The target was a bacterial CENP-V/GFA domain-containing protein, possibly just one domain of it. Its site consisted mostly of loops, with contributions from helices and strands, and mixed charged side chains with hydrophobic patches.

Target sequence: MGECAVDREECTMQKYHGECHCGALGIIYRTDIDPMYWRLRHDGCSFCRRHGVVGTSDPAGKLSVNIEDPSKVRYYRFAHRTADFLICGECGVFVAAITDTAQGKRAVINARVLDGVSVDWASVADVHFDDESPPQRADRRSLHWTPVVVT

Starting minibinder, 93 residues: GYEELAKLAKEFNKNPTEENFEKVEKAGEKVVKKIKNTDLKSPSAVDKYYDAAFAIVNSKELAKLEGEKAAKLLKRARKLRNRVLKALKDAGF

The predicted pose of the binder on its target:
Amino acid sequence: MGECAVDREECTMQKYHGECHCGALGIIYRTDIDPMYWRLRHDGCSFCRRHGVVGTSDPAGKLSVNIEDPSKVRYYRFAHRTADFLICGECGVFVAAITDTAQGKRAVINARVLDGVSVDWASVADVHFDDESPPQRADRRSLHWTPVVVT
Amino acid sequence: GYEELAKLAKEFNKNPTEENFEKVEKAGEKVVKKIKNTDLKSPSAVDKYYDAAFAIVNSKELAKLEGEKAAKLLKRARKLRNRVLKALKDAGF
């Protein structure tokens, strides 16, 4: 069997696997953007700063989340509580934030959890979204964040 | 610049025709040239270039279409987006 179970666009995209440190919480990030051209961001929010998160996303990509044992996953919300931060409950590694949008669930991933990928770490830029209104934040996430595939 | 690209990308997103994409394509070419020839000093301007680039590929209407013509438009839109992203990275952003 060589056929894809998802739409044809996912079949032409590269797959990038990632996981928390212990392996209990994994992701597959699909994008046709060359890793050297990914937009990489340090969000200055209190959570991302403490975790050293480098965020990336592709609104034309796809994200799959693989959870072997749901009891080992924490869904953390803070501040405006508009996104679930997926953290491994065993090893503490943050892998992705997921929010609901008008187009379905969308996510930003922690690029640091991806395996075997060469990204331009020197290009990481600081961003601060503290001044956004709730509608502005929702618009930004809908424009930038990656569609999540329901498994 | 990025304003024109973003505007035309929005029009393409709502009505994803070949004609509307050609407008986006021309605007995207101008953006690529401007990035290469301009010292982008403002972080907020850089953010707007990224907003415009991702708008090219964020069409709910195109995602609903089937067939070879829709698939070709999506591939062209992704290639244009990637050219803008490359230009931004090459310029140090």

Everything said here about binding, structures and outcomes alike, was computed rather than measured.

At the start, the binder's helix 3 and the loop after it lay against target Arg39, Pro59, Ala60 and Ser142 to His144. Helix 5 reached target Glu9, Asp32, Ile33, Tyr37, Asp58 and Ser123, among others. Each trial was made from, and compared with, the best design so far, called the parent.

Trial 1 made p.Asp47Glu in helix 3, and predicted affinity increased. Both the aspartate and the glutamate formed a salt bridge with target Arg39, while elsewhere binder Asn58 gained a hydrogen bond to target Arg106. The extra methylene may have let the charges pair with the helix in a more comfortable position. Glu47 was carried forward.

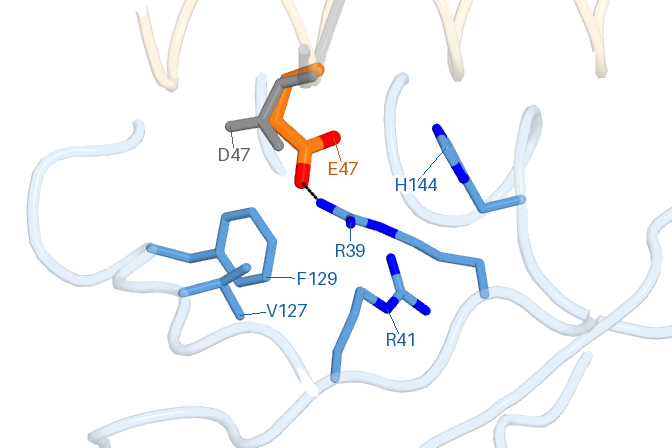
The p.Asp47Glu substitution, with the old side chain in gray, the new one in orange and target residues, including Arg39, Arg41 and His144, in blue. Only one of the repeated predictions is pictured each time, with dashes for its possible hydrogen bonds; some don't hold up in repeat predictions, and the text doesn't count them.

With p.Phe54Tyr in trial 2, predicted affinity decreased. The phenylalanine on helix 3 had nestled against target Pro59, Leu143 and His144. Tyrosine kept Pro59 but otherwise lay against target Ile33, Arg39 and Asp58, hydrogen bonding to the Arg39 backbone. The binder shifted, and its Asn58 lost a hydrogen bond to the backbone of target Ser142. Satisfying the added hydroxyl seems to have drawn the ring away from a better hydrophobic seat.

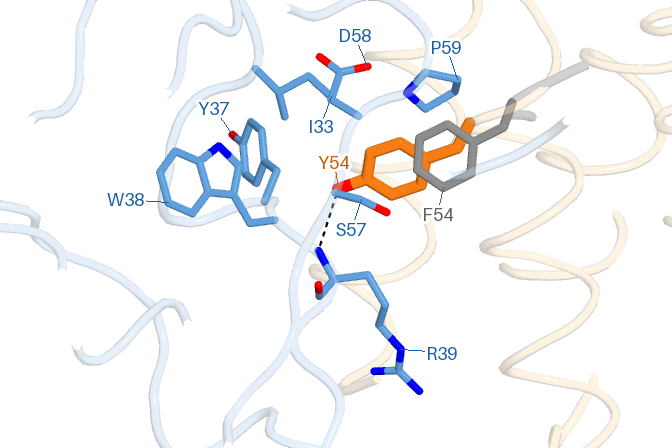
The p.Phe54Tyr substitution among target Ile33, Arg39, Asp58 and Pro59.

Trial 3, p.Glu47Phe, decreased predicted affinity sharply. The salt bridge to target Arg39 disappeared, and the ring settled against target Arg140 and His144. The binder moved, gaining contacts with target Tyr37, but its Asp51 and Phe54 both came off target Leu143. An aromatic ring apparently could not replace the charge pair that helped position helix 3.

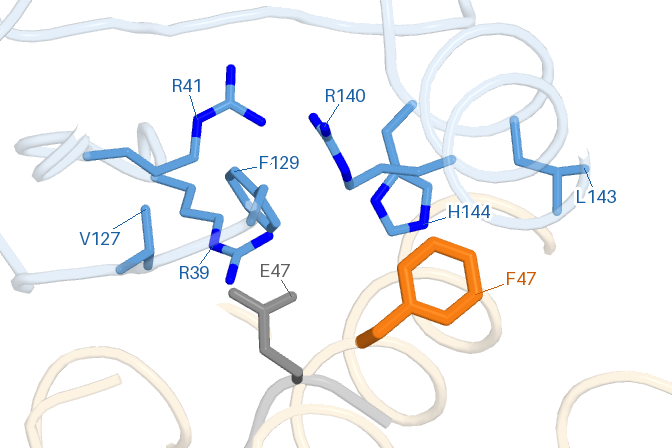
The p.Glu47Phe substitution with target Arg39, Arg140, Leu143 and His144.

Trial 4 combined p.Tyr50Phe and p.Phe54Arg, and the decrease in predicted affinity was large. In the parent, Tyr50 had rested on target Arg39 and Phe54 on the patch around target Pro59. The variant could not be placed reliably, so its contacts were unknown. A charge on that hydrophobic patch was a plausible cause, though the effect of removing the Tyr50 hydroxyl was not separated from it.

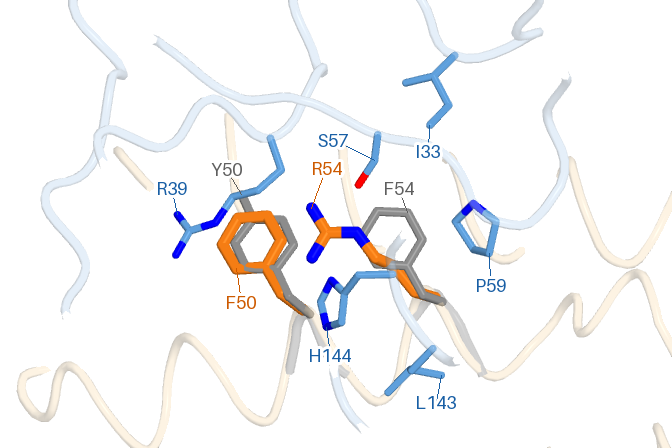
The p.Tyr50Phe and p.Phe54Arg variant laid onto the parent's pose, with target Arg39, Pro59, Leu143 and His144.

Predicted affinity decreased with p.Asp51Met in trial 5. The aspartate on helix 3 had touched target Leu143 and hydrogen bonded to His144, whereas methionine only grazed the histidine. Binder Phe54 traded Leu143 for target Ile33 and Arg39, and binder Asn58 lost its hydrogen bonds to target Arg106 and Ser142. The short polar side chain probably helped keep its neighbours aligned.

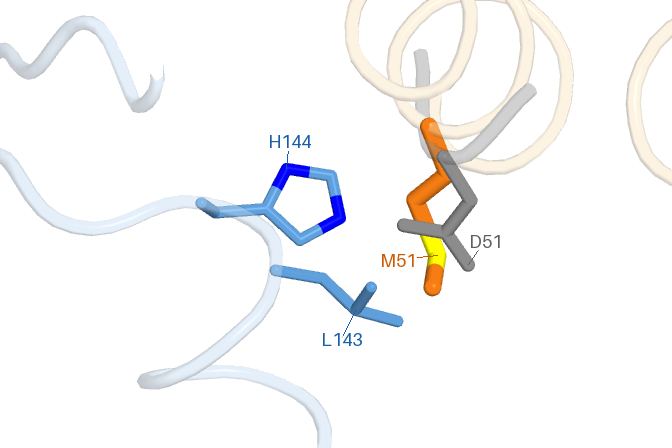
The p.Asp51Met substitution beside target Leu143 and His144.

Trial 6 paired p.Lys69Glu with p.Leu74Lys in helix 5, and predicted affinity increased. Position 69 had no lasting contact with the target before or after, and position 74 gave up a marginal one with target Glu9. Further along, binder Arg78 gained contact with target Met13 while losing a hydrogen bond to the backbone of target Ala60, and binder Asn82 came against target Ile33.

Lysine might suit the neighbourhood of an acidic residue better than leucine, or the new charges might have subtly repositioned the helix. The contacts did not settle this, and neither substitution could be credited alone. Both joined Glu47 in the parent.

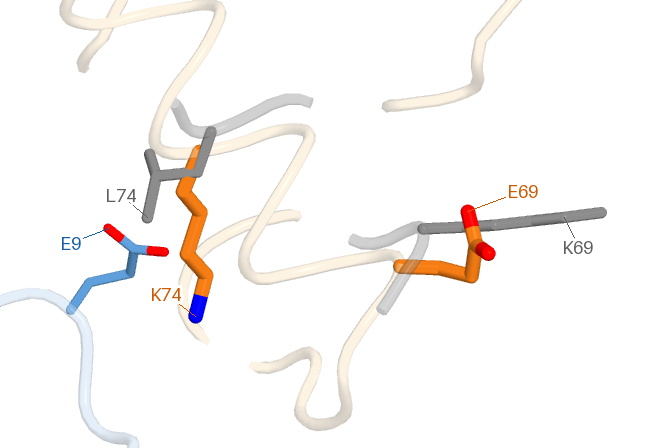
The p.Lys69Glu and p.Leu74Lys substitutions with target Glu9.

In trial 7, p.Glu22Asp left predicted affinity essentially unchanged. Neither acid at this helix 2 position engaged the target, so shortening the side chain presumably had little to disturb. The parent was kept.

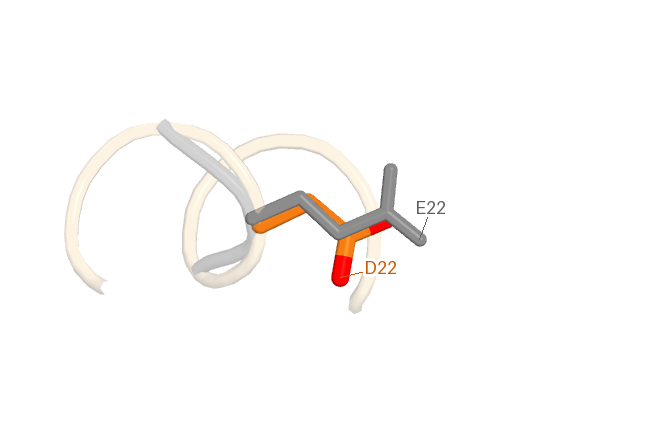
The p.Glu22Asp substitution, with no target residue near enough to draw.

Trial 8 introduced p.Ala9Val in helix 1, with no appreciable change in predicted affinity. Both residues stayed clear of the target. Binder Lys89 lost its packing against target Ser123, apparently at little cost, and the valine was not retained.

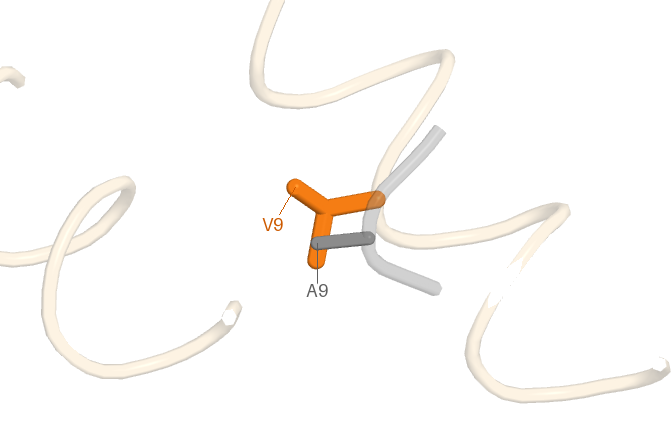
The p.Ala9Val substitution, with no target residue within drawing range.

For p.Leu85Ile, trial 9, the result was a decrease in predicted affinity. Leucine on helix 5 had leaned on target Ile33, but isoleucine met target Tyr37 instead. Binder Lys89 also lost its packing on target Ser123, although that loss had been tolerated in trial 8. The likelier explanation was shape, since isoleucine branches closer to the backbone and may not have reached Ile33 as well.

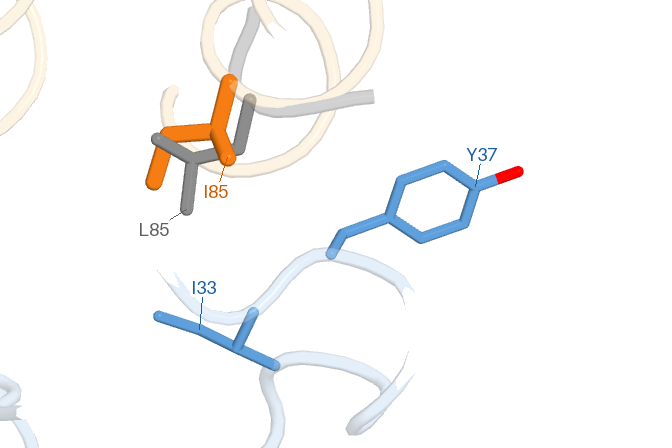
The p.Leu85Ile substitution next to target Ile33 and Tyr37.

Predicted affinity held about level after p.Ala71Gly in trial 10. Removing the methyl group from helix 5 removed a contact with target Glu9, which suggested that this contact contributed little. The parent kept its alanine.

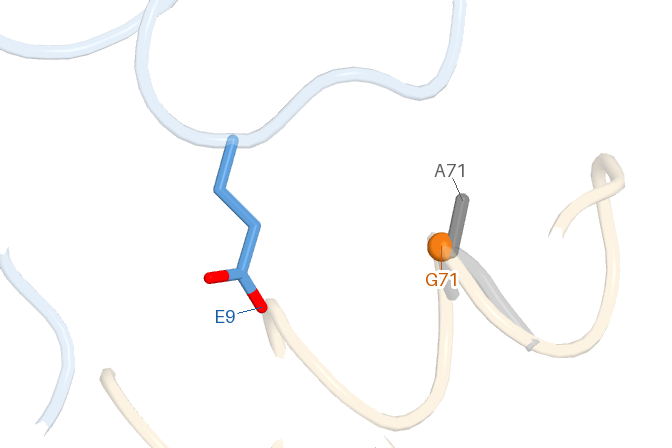
The p.Ala71Gly substitution near target Glu9.

Trial 11, p.Lys72Arg, made little difference to predicted affinity. It preserved the positive charge at a helix 5 position where neither residue consistently touched the target, and it was not adopted.

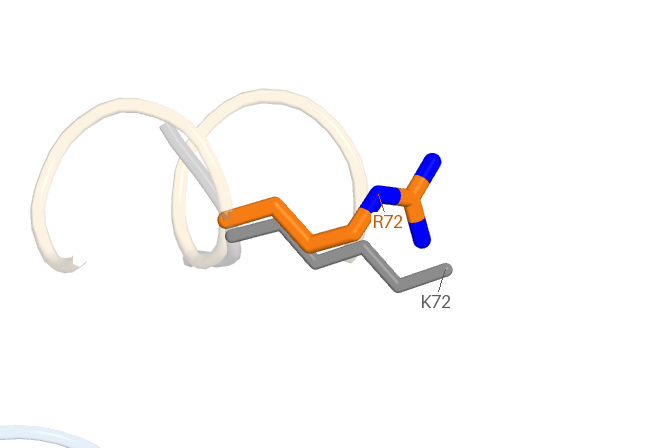
The p.Lys72Arg substitution, with no target residue close enough to show.

Trial 12 brought together p.Asp51Phe and p.Asn58Phe, and predicted affinity decreased greatly. Both rings found surfaces, Phe51 on target Leu143 and Phe58 on target Gln103, Ser142 and Leu143. However, the hydrogen bonds to target His144, Arg106 and the Ser142 backbone were gone, and binder Phe54 lost Leu143. Hydrophobic bulk seemed a poor exchange for these directional bonds, although the loss could not be divided between the substitutions.

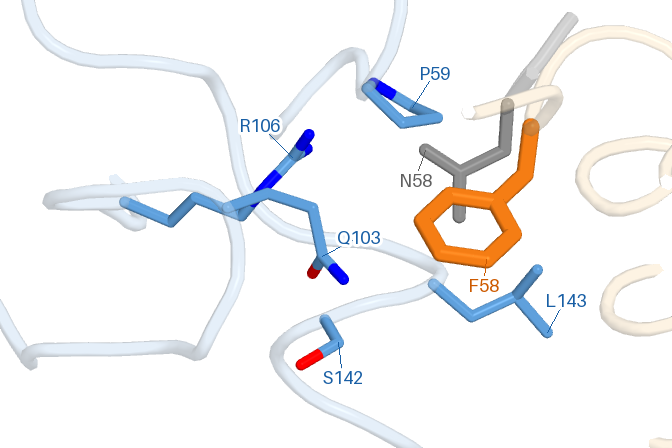
The p.Asn58Phe substitution with target Gln103, Arg106, Ser142 and Leu143.

On its own in trial 13, p.Phe54Arg produced a large decrease in predicted affinity. Arginine kept target Pro59, touched Ile33 and hydrogen bonded to the Ser57 backbone, but it left Leu143 and His144 and came close to the positive charge of target Arg41. In the displaced binder, Asp51 paired with Arg41 and lost its hydrogen bond to His144.

Charge repulsion and lost aromatic packing probably both contributed. This substitution could have been enough to explain trial 4, which left the effect of p.Tyr50Phe unresolved.

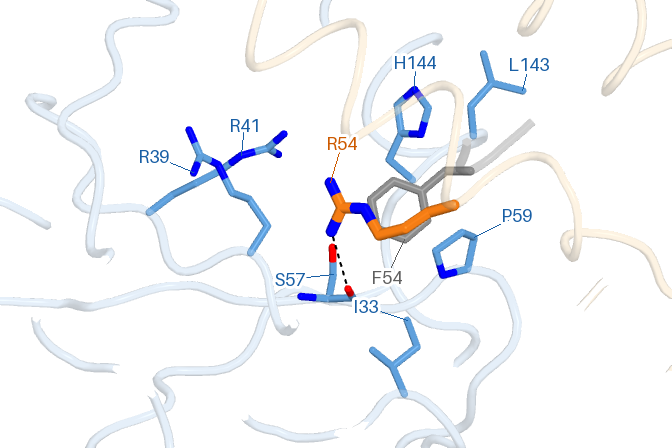
The p.Phe54Arg substitution among target Ile33, Arg41, Ser57, Pro59 and Leu143.

Trial 14 made p.Leu85Tyr and p.Lys89Ile in helix 5, and predicted affinity decreased steeply. In the parent, Leu85 had covered target Ile33, while Lys89 lay along target Tyr37 and hydrogen bonded to Ser123 and the Trp38 backbone. No dependable arrangement of the complex emerged for the variant. An isoleucine side chain cannot donate those bonds, and tyrosine may have been too large, but either or both could have been responsible.

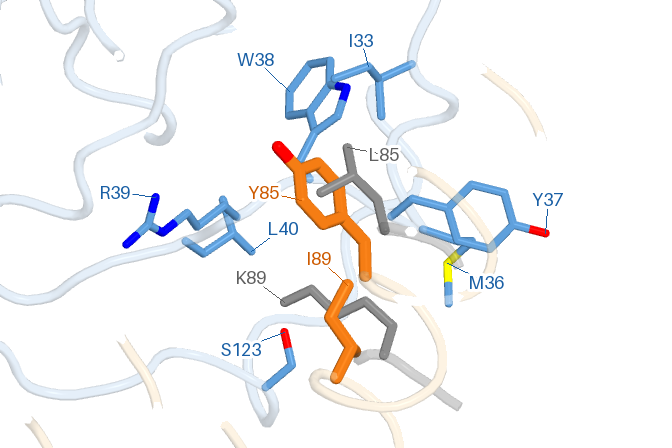
The p.Leu85Tyr and p.Lys89Ile substitutions with target Ile33, Tyr37, Trp38 and Ser123.

When trial 15 joined p.Phe54Arg to p.Asn58Ser, predicted affinity decreased by a wide margin. Arg54 again sat near target Arg41, the binder shifted, and its Asp51 lost target Leu143 and His144. Serine, perhaps too short, kept none of the asparagine's contacts with target Arg106, Ser142 and Leu143. Because Arg54 alone had been so damaging, the serine's own cost remained unclear.

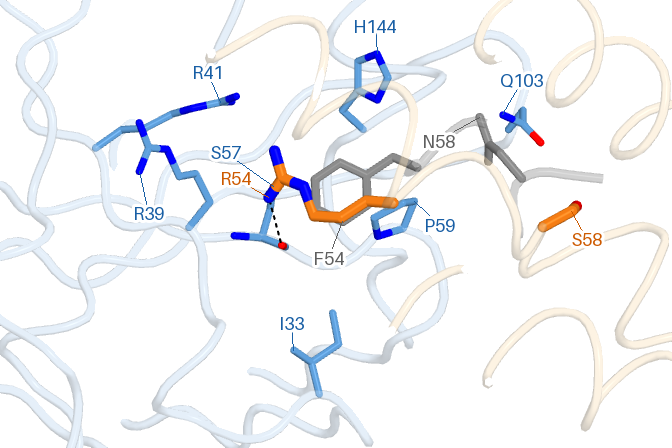
The p.Phe54Arg and p.Asn58Ser substitutions with target Arg41, Ser57, Pro59 and Gln103.

Trial 16, p.Phe21Ala, left predicted affinity about where it was. Despite the large change in size, neither residue at this helix 2 position had a persistent target contact, which probably explained the indifference. The parent stayed as it was.

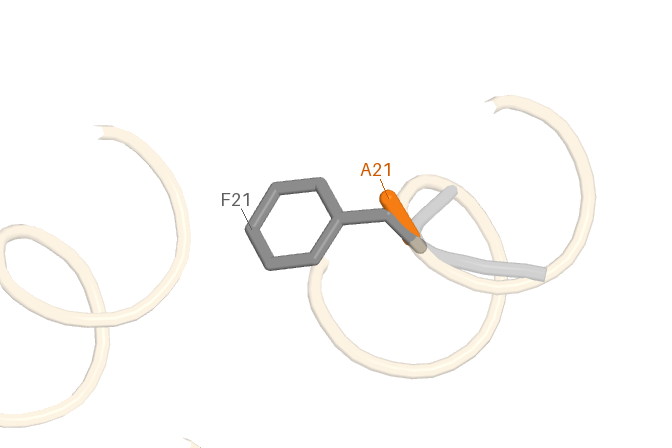
The p.Phe21Ala substitution, with no target residue near enough to appear.

The best design was therefore the one from trial 6, carrying p.Asp47Glu, p.Lys69Glu and p.Leu74Lys. Its predicted affinity was far higher than that of the starting design, and its interface was modelled with confidence.

Final sequence: GYEELAKLAKEFNKNPTEENFEKVEKAGEKVVKKIKNTDLKSPSAVEKYYDAAFAIVNSKELAKLEGEEAAKLKKRARKLRNRVLKALKDAGF

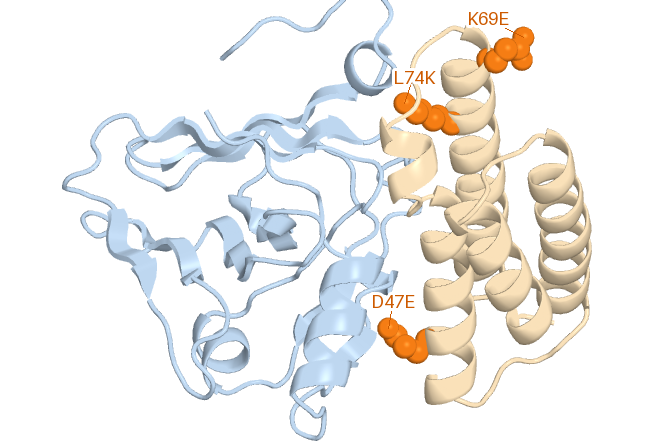
The whole final complex, with the target in pale blue, the binder in pale orange and the side chains that differ from the start as orange spheres.

On and just after binder helix 3, the predictions favored an acid at 47 facing target Arg39, preferably glutamate, and phenylalanine at 54 against target Pro59, Leu143 and His144. Around that ring they favored compact hydrogen bonding residues: Asp51 for target His144 and, on the less direct evidence of paired substitutions, Asn58 for target Arg106 and Ser142.

On helix 5 they favored leucine at 85 against target Ile33, the combination of Glu69 and Lys74, and probably lysine at 89 for target Trp38 and Ser123. Binder Arg78 and Arg81 supplied salt bridges to the target's acidic Glu9, Asp32 and Asp58, but were never varied. Single substitutions away from the interface made little difference. The changes to avoid, according to the predictions, were a hydroxyl or positive charge at 54, hydrophobic replacements for the polar anchors, and branching near the backbone at 85.